# Tuning a nanobody against an archaeal nucleotidyltransferase domain

The target is a polymerase beta nucleotidyltransferase domain-containing protein from Euryarchaeota, and the sequence here may be just one domain of it.

Target sequence: MAECRQDLILDHFREILPSIRAILLFGSRSMGYAAPESDIDLCLILNDGADRTAVYERMLLAPEGYDIVVYDEIPWYLRGGILERHCIVYAEDPGDLDFWLYKQRRIWSDMKPRQQKASAGDLLRRIGHS

Starting nanobody: QVQLVESGGGLVQAGGSLRLSCAASGSDISLNNMGWYRQAPGKQRELVAAIVNGVIENYADSVKGRFTLSRDNAKNTVYLQMNSLKPEDTAVYYCNVRERKLYWGQGTQVTVSS

Co-folded model of the target and the binder:
């Protein structure tokens, strides 16, 4: 799991961290060669019972160049890309996040074969073999 | 360059209604996060309502059930319908839009008399 702590990003979300399970950086900046004026693409993974109004206000007020999405509000093709390539800016509980991401990757992996007819081995993986 | 022009403010008696408009140019509001804020004299600017990632139901508790946010994408305009107005709603109302950065309008005065 790649970490990429960025104190400026954390400072922006400080007051609402109780609502946040994790902050992931994705897109070109997660790859380590982004130009200085590139967007900062952030994905928020929220806790159950999050204060979504406060979260949305922080998203609206974000510094220039920030693009922020909430994981459970975006389509699966975007979730898939984020799951495959990101770095972790913040995690409330890193061990919980690792397991949570693992489960999400399994779900995403099952979706990809549906665009290319699934094999018998893929079916067995879906029903509990990993 | 993004520009926002608010209109529709004015003087109204308590219990009355007003509809604020925020016309945008240089930004497609259907693609961007937007909000209405207000600032009363001597108070900090506060969120009233926001549209973030298509979720319109981001209202401050003090205005829930009385204010309604909507968009007309063909006119590139956001509206704030304000019903059951109270003297506490007296403020300058600002709209904003999030492109790469946050752009603010000039504000429109709403005054609610008892």
């Amino acid at each position: 799991m790649a970490e990429c702590r960025q104190d400026l990003i954390l400072d922006h979300f400080r007051e609402i961290l109780p609502s946040i399970r994790a902050i992931l950086l994705f897109g070109s900046r997660s790859m380590g060669y982004a130009a200085p004026e590139s967007d900062i693409d952030l994905c928020l993974i929220l806790n159950d019972g999050a204060d979504r109004t406060a979260v949305y206000e922080r998203m609206l007020l974000a510094p220039e160049g920030y693009d922020i999405v909430v994981y459970d509000e975006i389509p699966w093709y975007l979730r898939g890309g984020i799951l495959e390539r990101h770095c972790i800016v913040y995690a409330e509980d890193p061990g919980d996040l690792d397991f949570w991401l693992y489960k999400q990757r399994r779900i995403w992996s099952d979706m990809k074969p549906r665009q290319q007819k699934a094999s018998a081995g893929d079916l067995l993986r879906r029903i509990g073999h990993s | 360059q993004v520009q926002l022009v608010e209109s529709g403010g004015g003087l109204v008696q308590a219990g009355g209604s007003l509809r604020l408009s925020c016309a945008a140019s240089g930004s497609d509001i259907s693609l961007n996060n937007m909000g209405w804020y207000r600032q009363a004299p001597g108070k900090q600017r506060e969120l009233v309502a926001a549209i973030v990632n298509g979720v319109i139901e981001n209202y401050a508790d003090s205005v829930k059930g009385r204010f309604t946010l909507s968009r007309d994408n063909a006119k590139n305009t956001v509206y704030l319908q304000m019903n059951s107005l109270k003297p506490e709603d007296t403020a300058v109302y600002y709209c904003n839009v999030r492109e790469r950065k946050l752009y603010w309008g000039q504000g429109t005065q709403v005054t609610v008399s008892s």

The site includes a helical stretch of the target from Arg52 to Leu61, the loop from Ala62 to Gly65, and the following strand with Tyr66 and Ile68. Target Glu37 and Asp39 contribute from another loop, and Glu73 from a helix. Numbering is sequential along each chain, not by an antibody scheme.

All structures and binding effects below come from computer prediction, not from experiments. Every substitution is in the nanobody, and each mutant is built on and compared with the working design, the best one so far.

## CDR3 and its CDR2 neighbours

Lys101Asn is predicted to weaken binding. The CDR3 lysine rests against target Glu64, and the mutant cannot be placed reliably on the target. A short, neutral amide plausibly lacks the reach and charge that suit an acidic neighbour.

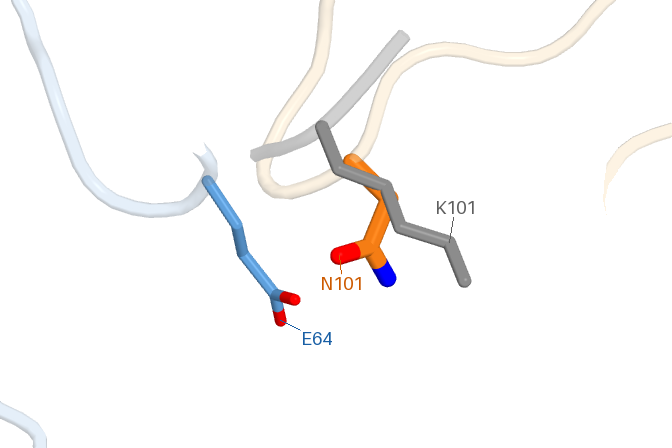
Lys101Asn near target Glu64, overlaid on the earlier pose, with the old side chain gray, the new one orange and target residues blue. These views use one predicted model apiece and draw its polar contacts as dashes; the description keeps to bonds found in a majority of the models.

With Asn58Pro+Arg100Ile, predicted affinity falls sharply. In the working design, Asn58 of CDR2 lies against target Tyr56, while Arg100 of CDR3 forms salt bridges with target Asp39 and Glu64 and a main-chain hydrogen bond with Gly65. The mutant's pose is uncertain. Isoleucine cannot form salt bridges and proline constrains the backbone, so either could be responsible.

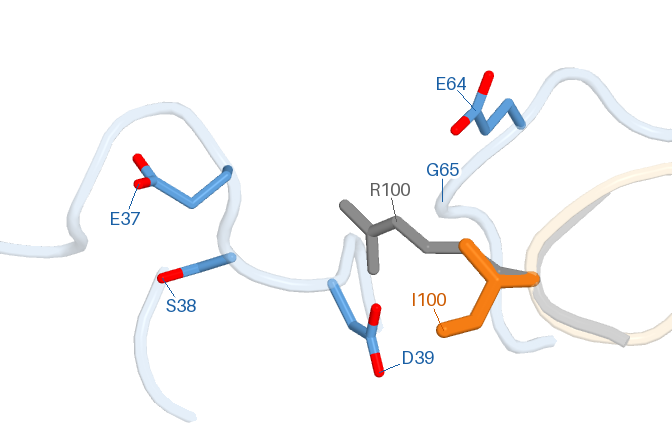
Arg100Ile overlaid on the earlier pose, near target Glu37, Asp39, Glu64 and Gly65.

Leu102Phe underperforms badly in silico. This CDR3 leucine nestles against target Leu60 and Leu61, and with phenylalanine no dependable binding geometry emerges. Both side chains are hydrophobic, which suggests the trouble is the ring's size or shape.

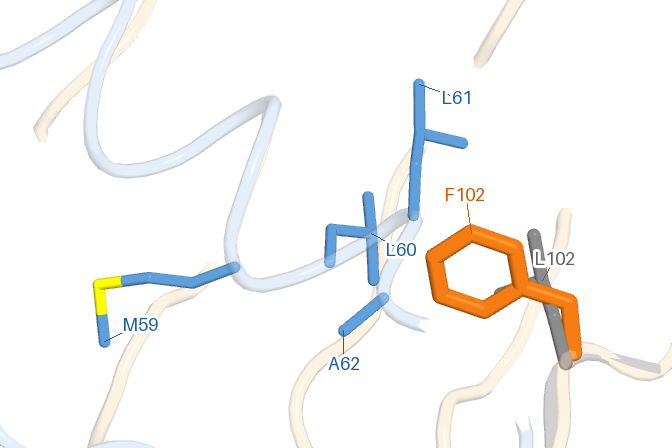
Leu102Phe overlaid on the earlier pose, beside target Leu60 and Leu61.

Asn58Val+Arg100Trp is far inferior by the score, and its placement is unresolved. Valine replaces the amide beside target Tyr56, and tryptophan puts an uncharged ring where arginine pairs with target Asp39 and Glu64. Lost charge is a reasonable suspect, though the two effects cannot be separated.

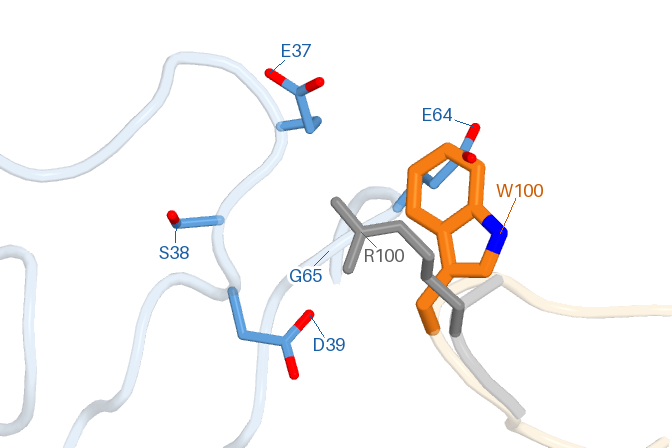
Arg100Trp overlaid on the earlier pose, near target Asp39, Glu64 and Gly65.

Arg98Gly is predicted to be very harmful. Arg98 in CDR3 lies along target Leu60 and Ala62 and hydrogen-bonds to the backbone of Ala62, Pro63 and Tyr66. Glycine has no side chain for either job and makes the loop more flexible, which may be why the model finds no convincing complex.

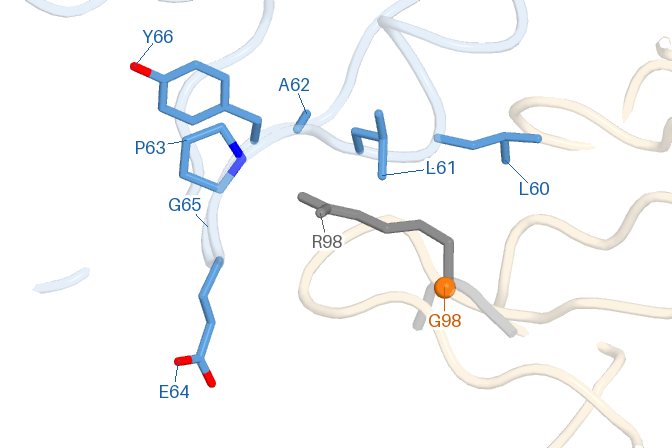
Arg98Gly beside the target segment from Leu60 to Tyr66.

Asn53Asp+Arg98Glu is predicted to weaken binding greatly, leaving no trustworthy pose. Asn53 in CDR2 only grazes the target around Met59, Ile68 and Glu73. Glutamate at 98 cannot donate arginine's hydrogen bonds to backbone carbonyls, and both substitutions bring negative charge toward acidic target residues. Either may contribute.

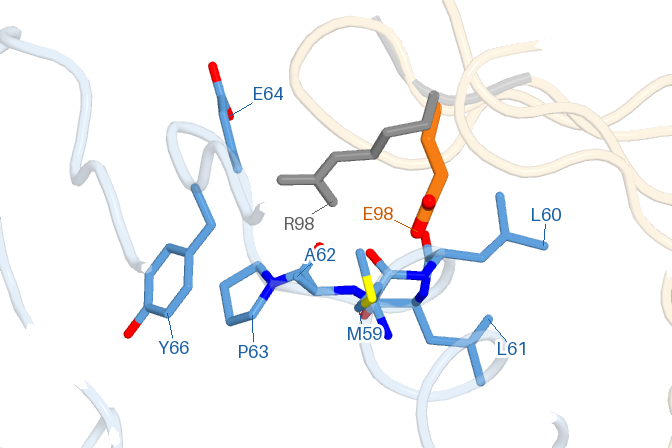
Arg98Glu overlaid on the earlier pose, near target Leu60, Ala62, Pro63 and Tyr66.

## CDR2 and the helical face

With Val55Asp, predicted affinity rises, and this mutant becomes the working design. The CDR2 valine only brushes target Tyr56, and the aspartate has no lasting contact with the target. Elsewhere, binder Asn53 gains a hydrogen bond to target Glu73 and binder Arg98 gains one to the target Leu60 backbone, while binder Val52 loses contact with target Met59. The benefit looks indirect, perhaps because aspartate suits an exposed position and helps shape the loop.

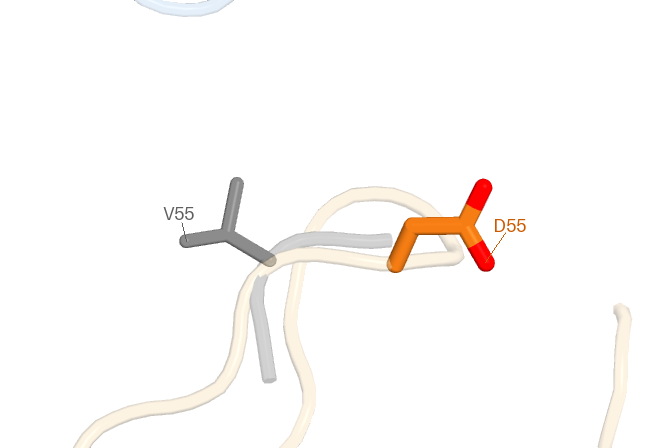
Val55Asp, with the old binder overlaid on the new pose and no target residue near enough to draw.

Asn58Phe+Arg98Lys underperforms in silico. Asn58 in the working design hydrogen-bonds to target Thr53 and touches both it and Tyr56; phenylalanine keeps the touch but cannot make the bond. Lys98 retains contact with target Ala62 and the bond to Tyr66, but drops arginine's other backbone bonds. Binder Tyr37 also leaves target Glu57, and binder Leu102 leaves target Leu60, though binder Trp104 reaches target Leu61.

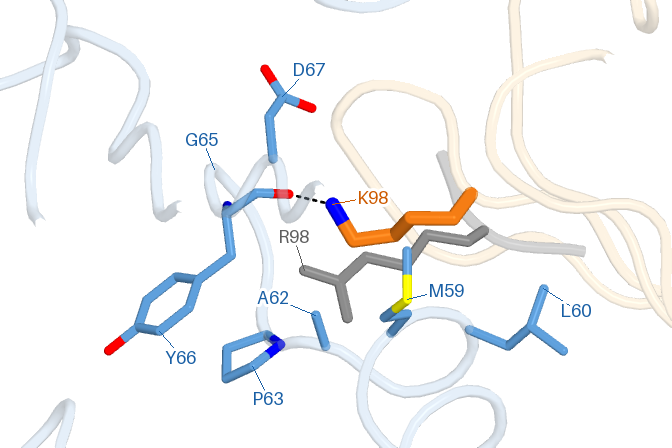
Arg98Lys near target Leu60, Ala62, Pro63 and Tyr66.

Asn58Phe alone is also inferior by the score. The ring again sits against target Thr53 and Tyr56 without the hydrogen bond. Polar links disappear elsewhere too: binder Tyr37 to target Glu57, binder Arg98 to the target Leu60 backbone, and binder Arg100 to target Glu64. In this background, the ring apparently does not make up for those losses.

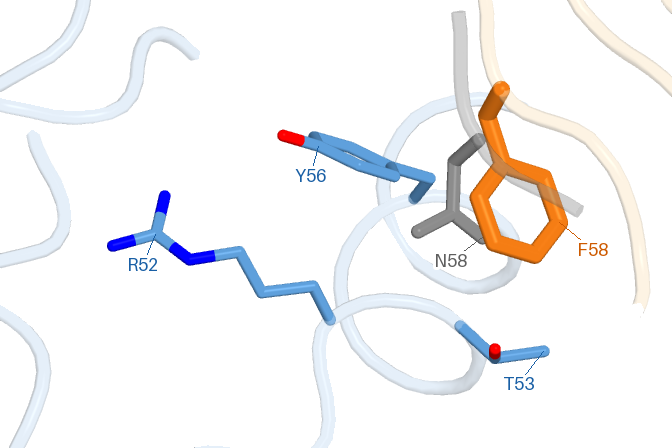
Asn58Phe beside target Arg52, Thr53 and Tyr56.

Asn58Leu is predicted to be strongly harmful. Leucine also meets target Thr53 and Tyr56 without hydrogen bonding. Binder Ile56 shifts from target Glu73 to Tyr56, binder Tyr37 shifts its packing from target Glu57 to Leu61, and binder Arg98 loses its bond to target Leu60. Hydrophobicity alone seems insufficient at 58, although the contacts do not clearly explain the size of the drop.

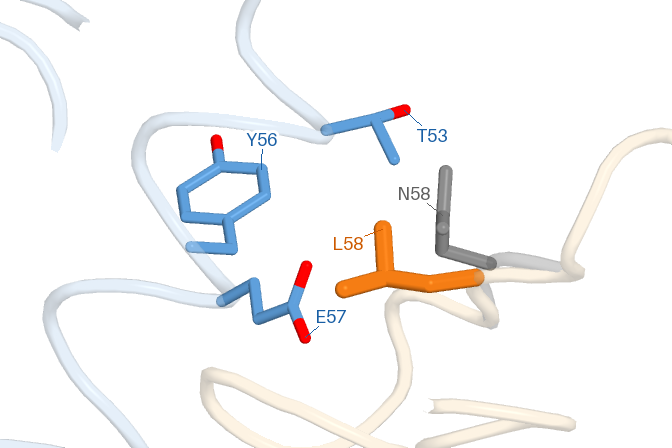
Asn58Leu near target Thr53, Tyr56 and Glu57, with the old binder overlaid on the new pose.

Ile56Met+Lys101Arg is predicted to be harmless, scoring about level with the working design, which stays as it is. Methionine takes over isoleucine's contact with target Glu73, and arginine takes over lysine's with target Glu64. Binder Ala50, Val52 and Asn58 pick up contacts with target Tyr56, Met59 and Arg52, respectively, to no net benefit.

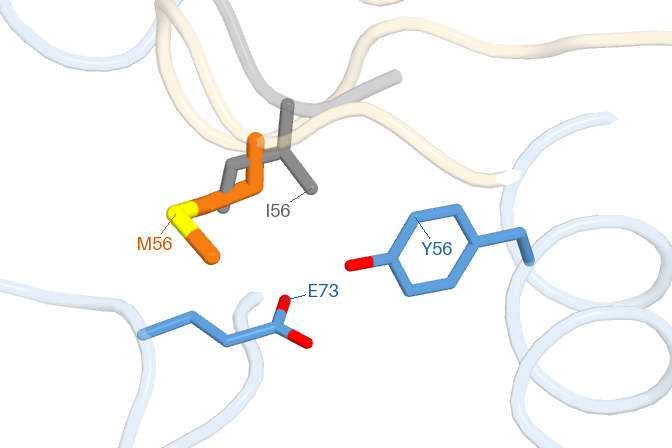
Ile56Met near target Tyr56 and Glu73.

## The acidic patch and the surrounding loops

Arg100Ser makes predicted affinity fall steeply. Serine preserves the main-chain hydrogen bond to target Gly65 but loses the salt bridges to Asp39 and Glu64, along with arginine's packing against Glu64 and Gly65. Binder Tyr37 also loses its bond to target Glu57. This single substitution suggests that the long, positive side chain matters here, in keeping with the earlier isoleucine and tryptophan mutants.

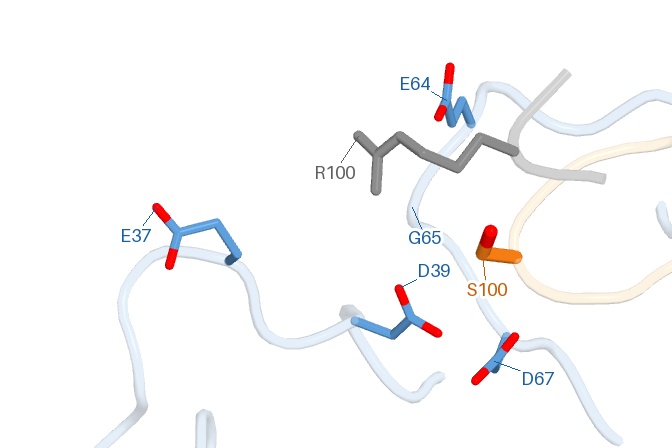
Arg100Ser near target Glu37, Asp39, Glu64 and Gly65.

Asp28Ile+Asn58Phe outperforms the working design in silico and replaces it. Phe58 gives up the hydrogen bond to target Thr53 but now spans Arg52, Thr53 and Tyr56. Binder Asn53 trades its bond to target Glu73 for one to the Ile68 backbone, binder Trp104 reaches target Leu61, and binder Tyr37 lets go of target Glu57.

Since Asn58Phe alone underperforms in the same background, Asp28Ile makes the difference in this pair. Yet position 28, in CDR1, holds no stable target contact as either residue, so the contacts leave the mechanism unexplained.

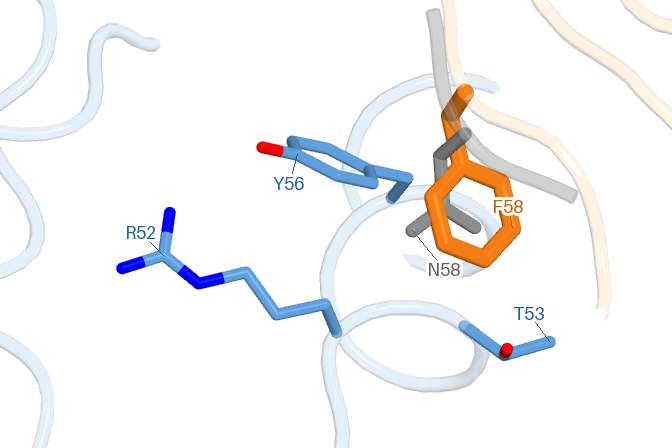
Asn58Phe against target Arg52, Thr53 and Tyr56.

Val52Leu+Leu102Phe is predicted to weaken binding severely. Binder Val52 touches target Tyr56, and binder Leu102 now touches only target Leu61. With both enlarged, the model cannot settle on a pose. Crowding would fit the earlier Leu102Phe result, but the effect of Leu52 itself is unknown.

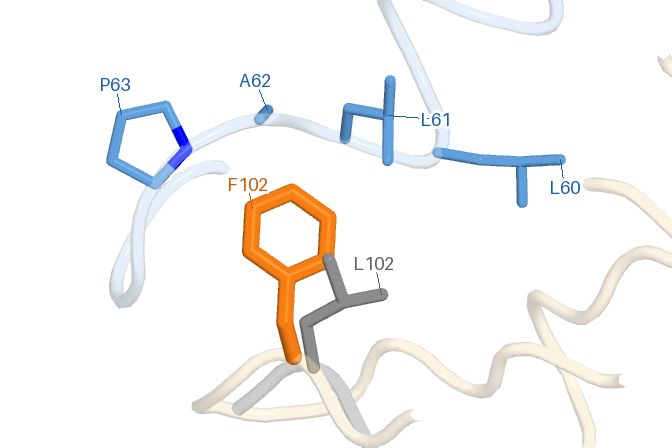
Leu102Phe near target Leu60, Leu61, Ala62 and Pro63.

Ile51Asn+Lys101Arg is much inferior by the score. Arg101 keeps the contact with target Glu64 and even adds a salt bridge, while binder position 51 remains marginal to target Leu60. The interface does not account for the drop. Arg101 was tolerated in another pair, and position 51 usually faces a nanobody's core, so a polar residue there may unsettle CDR2, but that is untested.

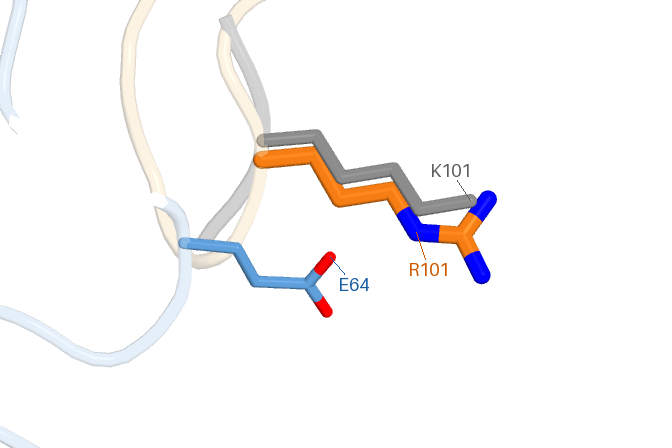
Lys101Arg beside target Glu64.

For Val52Thr+Ile56Gly, predicted affinity falls a long way, and the binding mode becomes uncertain. Threonine puts a hydroxyl into the nonpolar contact between binder Val52 and target Tyr56. Glycine removes the side chain that leans on target Glu73 and probably loosens CDR2. Either could be costly.

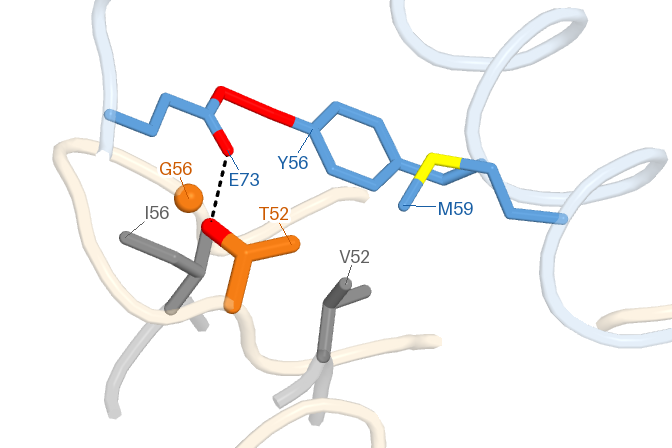
Val52Thr+Ile56Gly near target Tyr56, Met59 and Glu73.

## CDR3 at the end of the helix

Arg98Lys+Leu102Val is predicted to strengthen binding and becomes the working design. Lys98 still lies along target Leu60 and Ala62 and bonds to the Tyr66 backbone, though arginine's bonds to Ala62 and Pro63 are gone. Val102 keeps the contact with target Leu61. Binder Asn96 gains a hydrogen bond to the target Leu60 backbone, and binder Arg100 adds a bond to the target Glu37 backbone and regains its salt bridge with Glu64.

Slimmer side chains may let CDR3 seat better. Neither substitution is isolated, however, and Arg98Lys was earlier part of a pair that underperformed.

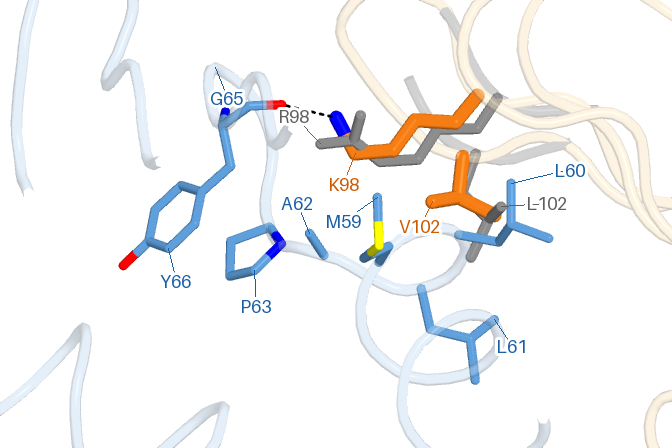
Arg98Lys+Leu102Val near target Leu60, Leu61, Ala62 and Tyr66.

Asn96Val+Lys98Ile is predicted to be very harmful. Val96 loses the hydrogen bond to the target Leu60 backbone and scarcely reaches that residue. Ile98 meets target Leu60 and Leu61 but abandons Ala62 and the Tyr66 bond. Binder Tyr37 returns to target Glu57 and binder Ala50 meets target Leu60, while binder Leu47 and Val52 leave target Tyr56 and binder Ile56 leaves target Glu73. Nonpolar contact seems a poor substitute for hydrogen bonds to this backbone.

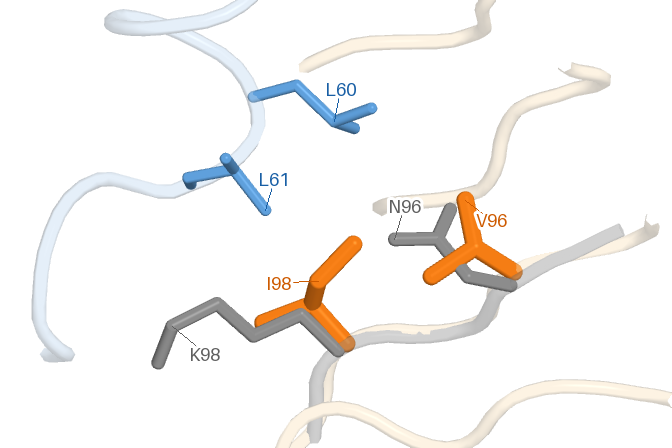
Asn96Val+Lys98Ile near target Leu60 and Leu61, with the old binder overlaid on the new pose.

## The assembled interface

The best design overall carries Asp28Ile+Val55Asp+Asn58Phe+Arg98Lys+Leu102Val. It far outperforms the starting nanobody in silico, and its interface is modelled with confidence.

Final nanobody: QVQLVESGGGLVQAGGSLRLSCAASGSIISLNNMGWYRQAPGKQRELVAAIVNGDIEFYADSVKGRFTLSRDNAKNTVYLQMNSLKPEDTAVYYCNVKERKVYWGQGTQVTVSS

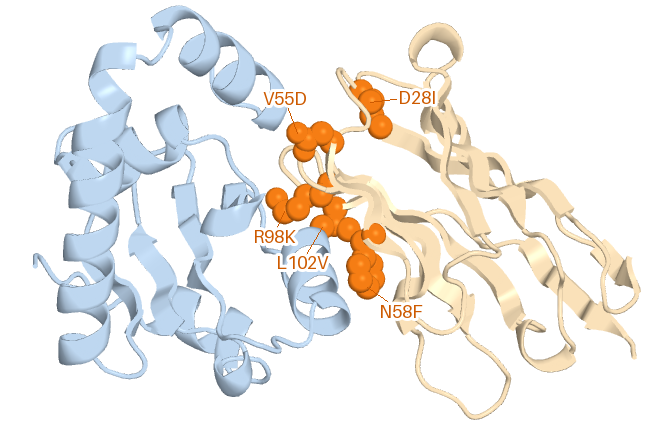
The whole final complex, with the target pale blue, the binder pale orange and side chains that differ from the start as orange spheres.

## What this target wants

The predictions favor a CDR3 that offers positive charge and hydrogen-bond donors. Binder Arg100 pairs with target Asp39 and Glu64 and bonds to the backbone of Glu37 and Gly65. Position 101 suits lysine, and perhaps arginine, beside target Glu64. Position 98 suits a long basic side chain reaching the target Tyr66 backbone, with binder Asn96 bonding to target Leu60. Against target Leu61, the predictions favor a modest aliphatic residue at 102, valine or leucine, accompanied by framework Trp104.

On the helical face, binder Leu47, Val52 and Phe58 gather around target Tyr56, although phenylalanine is favored over asparagine only together with Ile28. Binder Asn53 bonds to the target Ile68 backbone, and binder Ile56 rests on target Glu73. Asp55 is predicted to help without a steady contact of its own.

The predictions argue against removing the positive charge at 98, 100 or 101, placing phenylalanine at 102, or using leucine at 58. On the weaker evidence of paired substitutions, they also discourage a polar residue at 51, altering Val52, glycine at 56 and valine at 96.